Substitutions in a nanobody designed against a Sphingobacterium DUF3347 domain-containing protein

Target sequence: MTLAACNNSKPNHTHAAHTAKEDEETSAATHETKADTAGVADTASKAEVTETAANTKADAPVAKDRSLDEVYSAYFELKDALARDNGQVAQQAAKKMQAVVAKIDAAKLETATAAAWKQYQRKLAFDTEHIAGIDENGHQREHFVTLSKNMYALLKVVKPDAPVYYQHCPMYNEGKGAHWLSKQKAIDNPYLGKSMPTCGSTVETIQ

Starting nanobody (VHH) sequence: DVQLVESGGGLVQPGGSLRLSCAASESSISKYTIAWYRQGPGEQRELVAVINSKGITAYADSVKGRFTISRDNAKNMVYLLMSNLRPEDTAVYYCNRLFRGPWGQGTQVTVSS

The site lies in loops of the target and comprises Cys6, Asn7, Ser9, Pro170, Met171, Tyr172, Glu174, Gly175, Tyr191, Leu192, Ser195, Met196, Thr198 and Cys199. Residues are numbered sequentially along each chain, without an antibody numbering scheme. All structures here are predictions, and every change in binding is a model's assessment of them rather than a measurement.

In the starting nanobody, Thr33 of CDR1 hydrogen-bonds to the backbone of target Gly175. Framework Leu47 rests against target Ser195 and Met196. In CDR2, Val50, Asn52 and Ile56 gather around target Met171, Asn52 also hydrogen-bonds to the backbone of target Pro170, and Ala58 meets target Cys6. In CDR3, Leu98 lies against target Met171, Phe99 lies against target Tyr172 and Leu192, and Arg97 and Arg100 form salt bridges with target Glu174. Each candidate is made from and compared with the working design, the best one so far. Substitutions always refer to the nanobody.

(1) S28T in CDR1, with R100K and G101T in CDR3, gives a candidate that outperforms the starting nanobody in silico. Lys100 keeps the salt bridge that arginine made with target Glu174, so either positive side chain can pair with this carboxylate. Positions 28 and 101 have no persistent contact with the target before or after. The pose shifts, but the contacts do not explain the gain, and no single substitution can be credited. All three are carried into the working design.

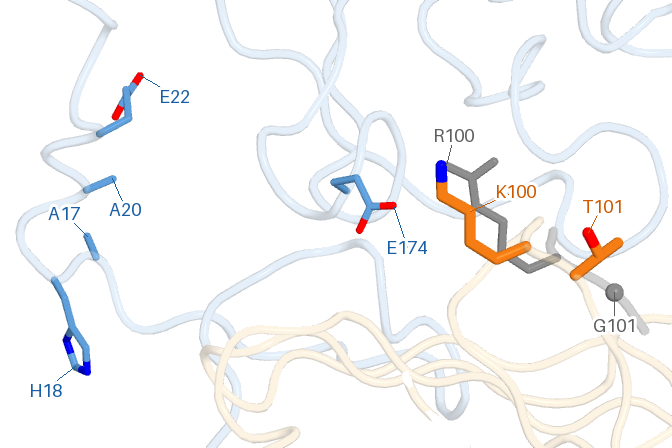
R100K and G101T with target Glu174, Ala17, His18, Ala20 and Glu22; in close-ups, old side chains are gray, new ones orange and target residues blue. The close-ups each come from a single predicted structure, whose polar contacts are dashed; the discussion ignores those that don't recur across predictions.

(2) N52L, in CDR2, is computed to be strongly unfavorable. Asn52 hydrogen-bonds to the backbone of target Pro170 while lying against Met171, and with leucine the model cannot place the nanobody reliably. Leucine is close to asparagine in size but has no amide, which suggests that the hydrogen bond matters more here than added hydrophobic surface. The working design keeps Asn52.

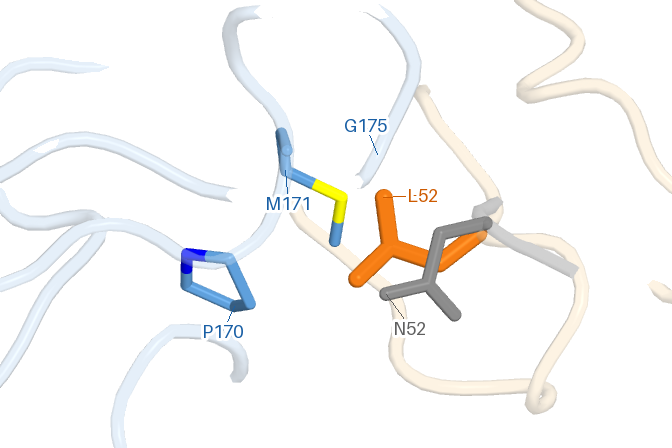
N52L laid onto the working design's pose, with target Pro170, Met171 and Gly175.

(3) With F99S in CDR3, the nanobody is expected to be a weaker binder. The phenylalanine ring sits against target Tyr172 and Leu192, whereas the small, polar serine only grazes target Gly138, Glu142 and Tyr172. The pose moves: nanobody Leu47 reaches target Leu192 and gains a backbone hydrogen bond to Ser195, and nanobody Ala58 meets target Met171. These additions apparently do not offset the missing ring and the accompanying loss of the salt bridge from Lys100 to target Glu174. Phe99 stays.

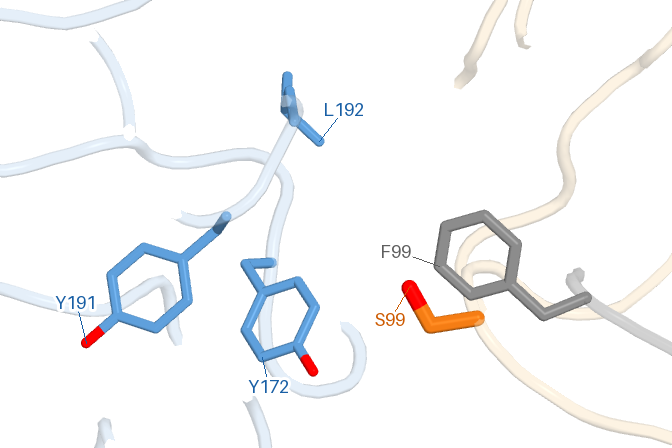
F99S with target Tyr172, Tyr191 and Leu192.

(4) F99Y, at the same CDR3 position, yields a poorer predicted binder. Tyrosine preserves the ring contacts with target Tyr172 and Leu192 and adds a hydrogen bond to the backbone of Tyr191. The pose nevertheless shifts, bringing nanobody Ala58 against target Met171 and breaking the salt bridge between Lys100 and target Glu174. Accommodating the hydroxyl may cost more than its hydrogen bond returns. The substitution is not retained.

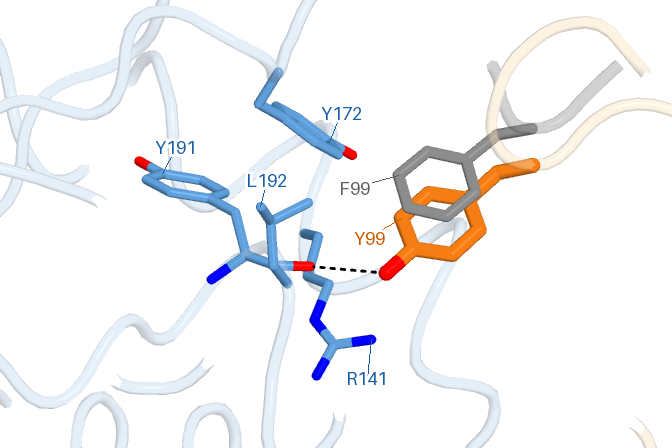
F99Y with target Arg141, Tyr172, Tyr191 and Leu192.

(5) T33V, in CDR1, outperforms the working design in silico by a wide margin. By this stage Thr33 no longer shows its initial hydrogen bond and only brushes target Met171, Glu174 and Gly175. Valine does the same in a shifted pose, so the contacts alone do not account for the gain. Valine has nearly the shape of threonine, with a methyl in place of the hydroxyl, and one plausible reading is that it removes a polar group that lacks a good partner without adding bulk. Val33 joins the working design.

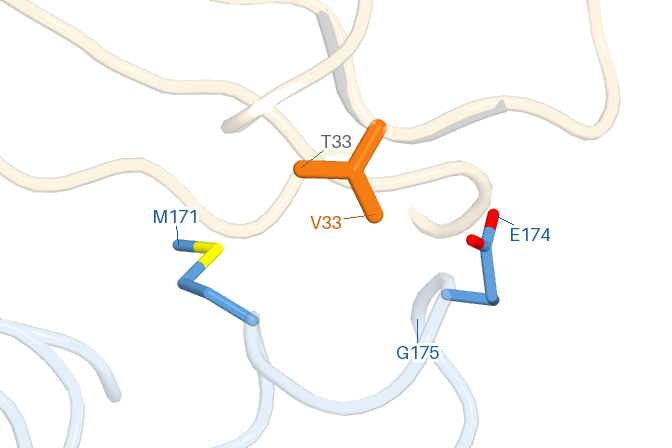
T33V with target Met171, Glu174 and Gly175, the earlier nanobody laid onto the new pose.

(6) F99G, in CDR3, makes a much poorer predicted binder. Glycine has no side chain to cover target Tyr172 and Leu192, and it makes no lasting contact. As the pose rearranges, nanobody Leu98 leaves target Met171 for Tyr172, and Ala58 loses target Cys199. Nanobody Val33 now lies against target Glu174, and Leu47 gains a backbone hydrogen bond to target Ser195. The ring therefore seems to help hold the wider interface in register, and glycine may also loosen the loop. The working design is unchanged.

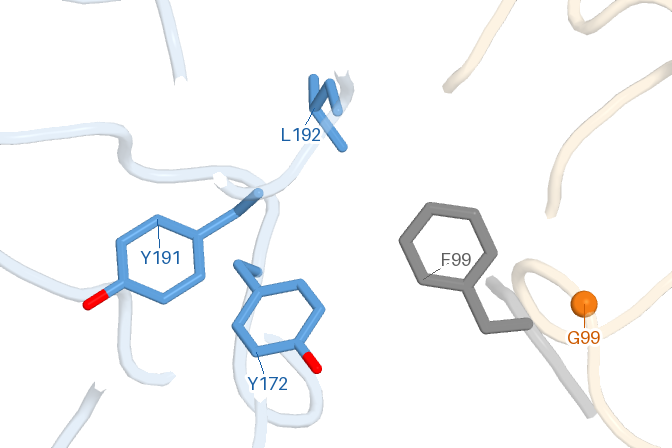
F99G with target Tyr172, Tyr191 and Leu192.

(7) For V33L in CDR1, the computed effect is very unfavorable. Val33 lightly touches target Met171, Glu174 and Gly175, while the leucine candidate has no dependable predicted complex. Leucine is also nonpolar, but it is longer and branches farther from the backbone. Taken with the threonine result, this suggests a tight space suited to a side chain that is both compact and nonpolar. Val33 remains.

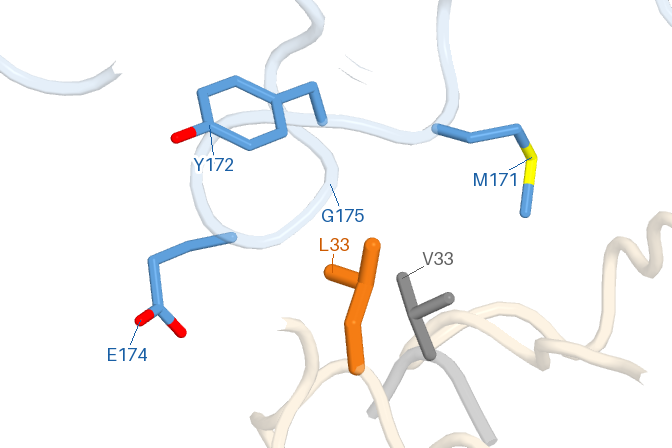
V33L with target Met171, Tyr172, Glu174 and Gly175.

(8) The CDR2 substitution I56Y underperforms in silico. Ile56 nestles against target Cys6, Pro170 and Met171, linking two distant stretches of the target chain. Tyrosine keeps only the contact with Pro170. A flat, rigid ring probably follows this uneven surface less closely than a branched aliphatic side chain, despite being larger. Isoleucine is kept.

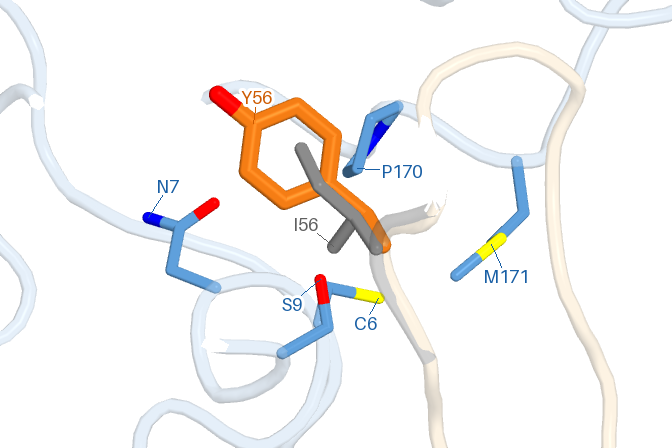
I56Y with target Cys6, Asn7, Ser9, Pro170 and Met171.

(9) Combining Y59F in CDR2 with L98A and F99S in CDR3 is expected to give a far weaker binder. In the working design, Tyr59 just reaches target Met196, Leu98 rests on target Met171, and Phe99 covers target Tyr172 and Leu192. The candidate cannot be positioned with confidence. Shortening adjacent hydrophobic side chains in CDR3 is a likely cause, and F99S was already unfavorable alone in an earlier design, but the share of each substitution is unknown. None is carried forward.

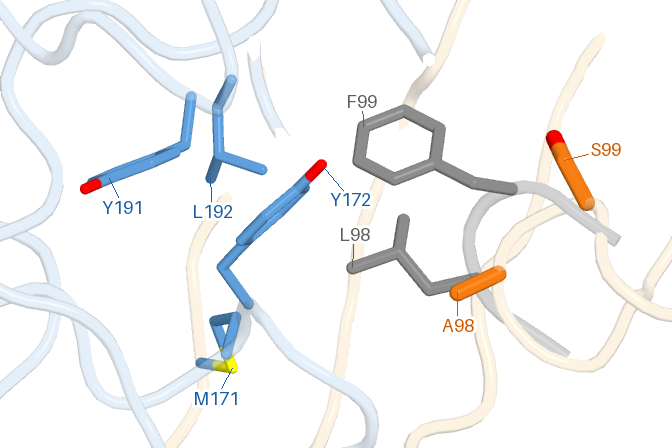
F99S and L98A laid onto the working design's pose, with target Met171, Tyr172, Tyr191 and Leu192.

(10) R97N, in CDR3, underperforms markedly in silico. Although Arg97 began with a salt bridge to target Glu174, it has no steady target contact in the working design, and asparagine makes none either. The changes appear elsewhere: the pose shifts, nanobody Leu98 loses target Met171, and Ala58 loses target Cys199. Arginine may support the shape of CDR3 or supply a useful positive charge near the glutamate. A residue without direct contacts is thus not necessarily free to change, and Arg97 is retained.

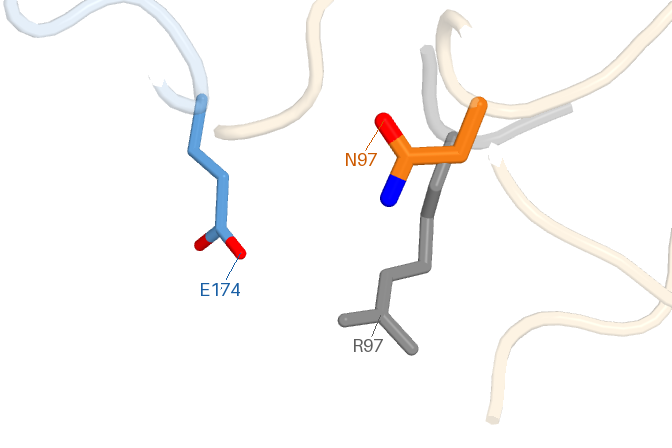
R97N with target Glu174.

(11) A candidate carrying I51V and Y59F in CDR2 and F99Y in CDR3 is a poorer predicted binder. Position 51 stays out of regular contact with the target. Phe59 skims target Ser195 as well as the Met196 that tyrosine brushed, and Tyr99 lies against target Tyr172 and Leu192 as phenylalanine did. Such small differences do not explain the decline. It agrees with the earlier result for F99Y alone, though the CDR2 substitutions may contribute. The working design stands.

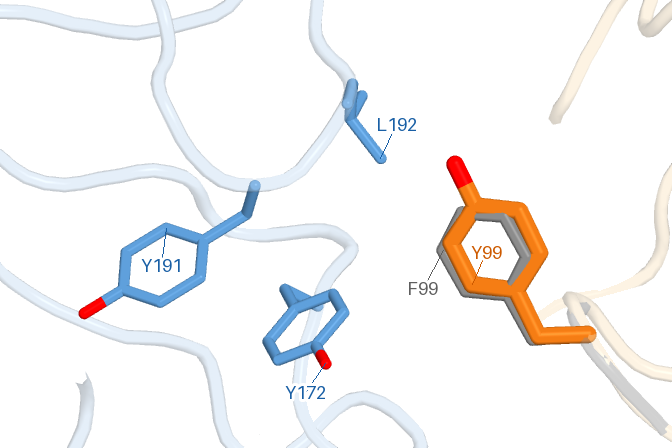
F99Y with target Tyr172, Tyr191 and Leu192, the earlier nanobody laid onto the new pose.

(12) With N52Y in CDR2, a much weaker binder is expected. No trustworthy binding arrangement emerges once tyrosine replaces the asparagine that engages target Pro170 and Met171. Tyrosine can donate a hydrogen bond, but its hydroxyl lies much farther out, on a bulky ring. Together with the leucine result, this implies that the position needs a short polar side chain able to reach the Pro170 backbone at the proper distance. Asn52 is left in place.

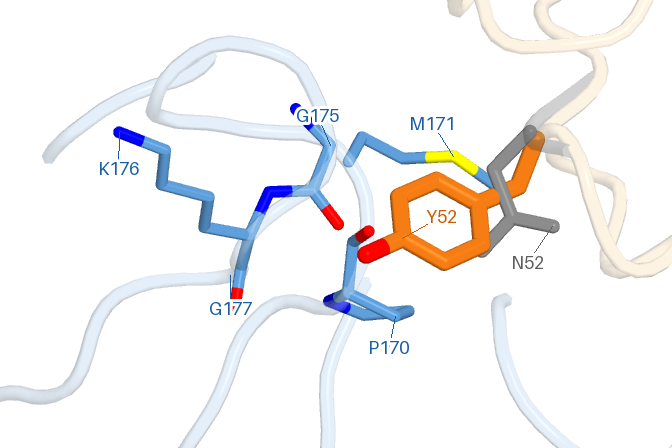
N52Y laid onto the working design's pose, with target Pro170, Met171, Gly175, Lys176 and Gly177.

(13) V50G and G55D in CDR2, together with R97F in CDR3, are computed to be highly unfavorable. Val50 lies against target Met171 and Met196, while Gly55 and Arg97 have no sustained target contacts. The candidate's placement is too uncertain to assign new ones. Glycine could leave a gap beside the methionines, aspartate could constrain the CDR2 turn, and phenylalanine removes an arginine already found sensitive to replacement. These possibilities cannot be separated, and the set is discarded.

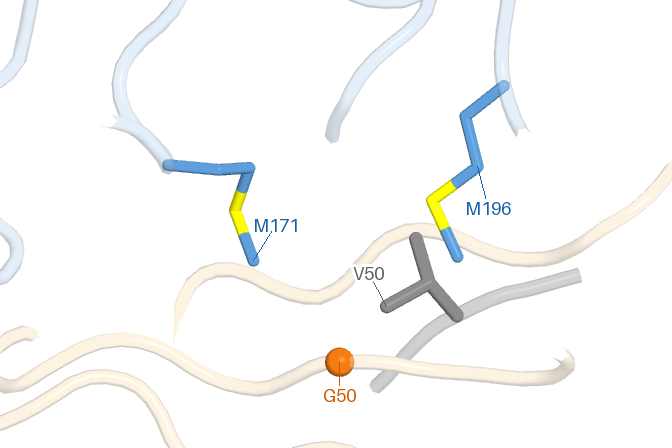
V50G with target Met171 and Met196.

(14) I56F and A58W in CDR2, with L98Y in CDR3, produce a far poorer predicted binder. Beforehand, Ile56 contacts target Cys6, Pro170 and Met171, Ala58 contacts target Cys6 and Cys199, and Leu98 contacts target Met171. With aromatic rings at all of these positions, the model settles on no reliable complex. Crowding of a closely fitted surface is a reasonable inference, although it cannot be pinned on one substitution. The aliphatic residues stay.

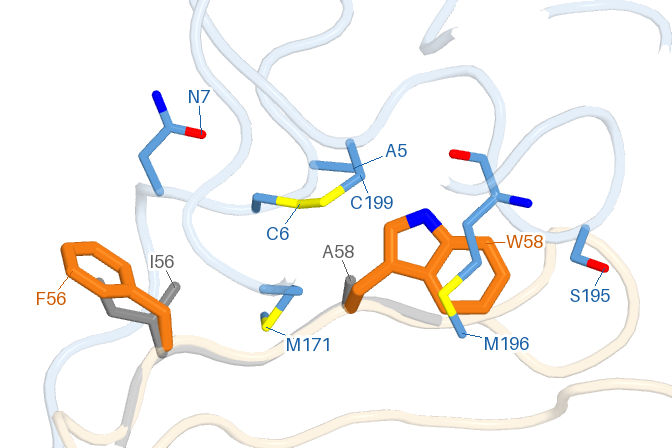
I56F and A58W laid onto the working design's pose, with target Ala5, Cys6, Asn7, Met171, Ser195, Met196 and Cys199.

(15) V50L, in CDR2, is expected to weaken binding. Leucine meets target Met171 and Met196 just as valine does, but the pose shifts. Nanobody Val33 comes to rest on target Met171, while Leu98 loses its hold on that residue. The extra carbon seems to disturb the fit of the side chains that share this methionine. The working design keeps Val50.

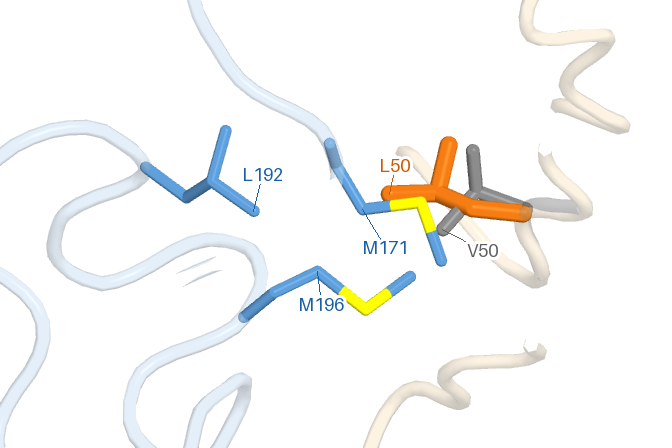
V50L with target Met171, Leu192 and Met196, the earlier nanobody laid onto the new pose.

(16) The combination of K54R and G55D in CDR2 with F99Y in CDR3 underperforms in silico. Positions 54 and 55, previously without stable target contacts, now make only glancing ones, Arg54 with target Pro170 and Asp55 with target Lys10. Tyr99 keeps the ring against target Tyr172 and Leu192 and again hydrogen-bonds to the backbone of Tyr191. The added contacts do not explain the drop. Every candidate with Tyr99 falls behind, but its role here is not isolated, and none of these substitutions is adopted.

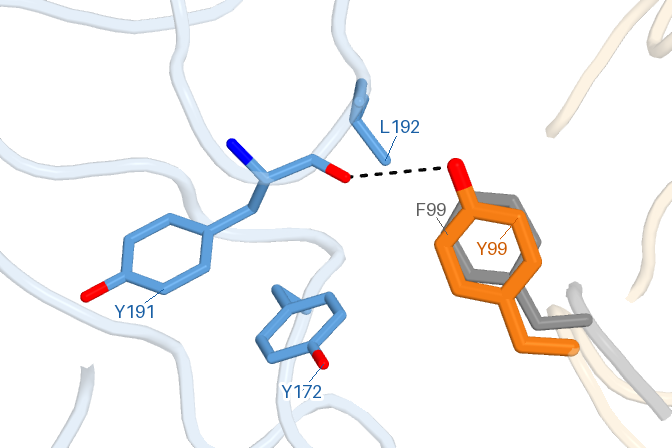
F99Y with target Tyr172, Tyr191 and Leu192.

The best design overall is candidate 5, which carries S28T, T33V, R100K and G101T. It is a far better predicted binder than the starting nanobody, and its interface is modelled with confidence.

Final nanobody sequence: DVQLVESGGGLVQPGGSLRLSCAASESTISKYVIAWYRQGPGEQRELVAVINSKGITAYADSVKGRFTISRDNAKNMVYLLMSNLRPEDTAVYYCNRLFKTPWGQGTQVTVSS

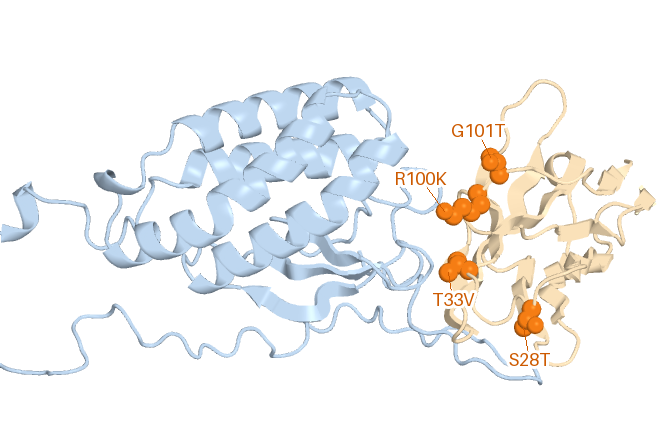
The final complex, with the target pale blue, the nanobody pale orange and the side chains that differ from the start as orange spheres.

Against this target, the predictions favor a close aliphatic fit around Met171, supplied by nanobody Val50, Ile56 and Leu98, with a compact nonpolar valine nearby at position 33. They favor a short amide at position 52 to hydrogen-bond with the backbone of target Pro170, and an unsubstituted phenyl ring at position 99 over target Tyr172 and Leu192. Target Glu174 is paired with a positive side chain at position 100, and Arg97 is best preserved despite lacking a steady contact. The interface is completed by Leu47 against target Ser195 and Met196, Thr57 hydrogen-bonding to target Ser9, and the small Ala58 against target Cys6 and Cys199, although none of these is tested alone.

The predictions argue against longer side chains at positions 33 and 50, leucine or tyrosine at 52, an aromatic ring at 56, and either removing the ring or adding a hydroxyl at 99. On this surface, they reward preserving the existing fit over adding bulk or an extra hydrogen bond.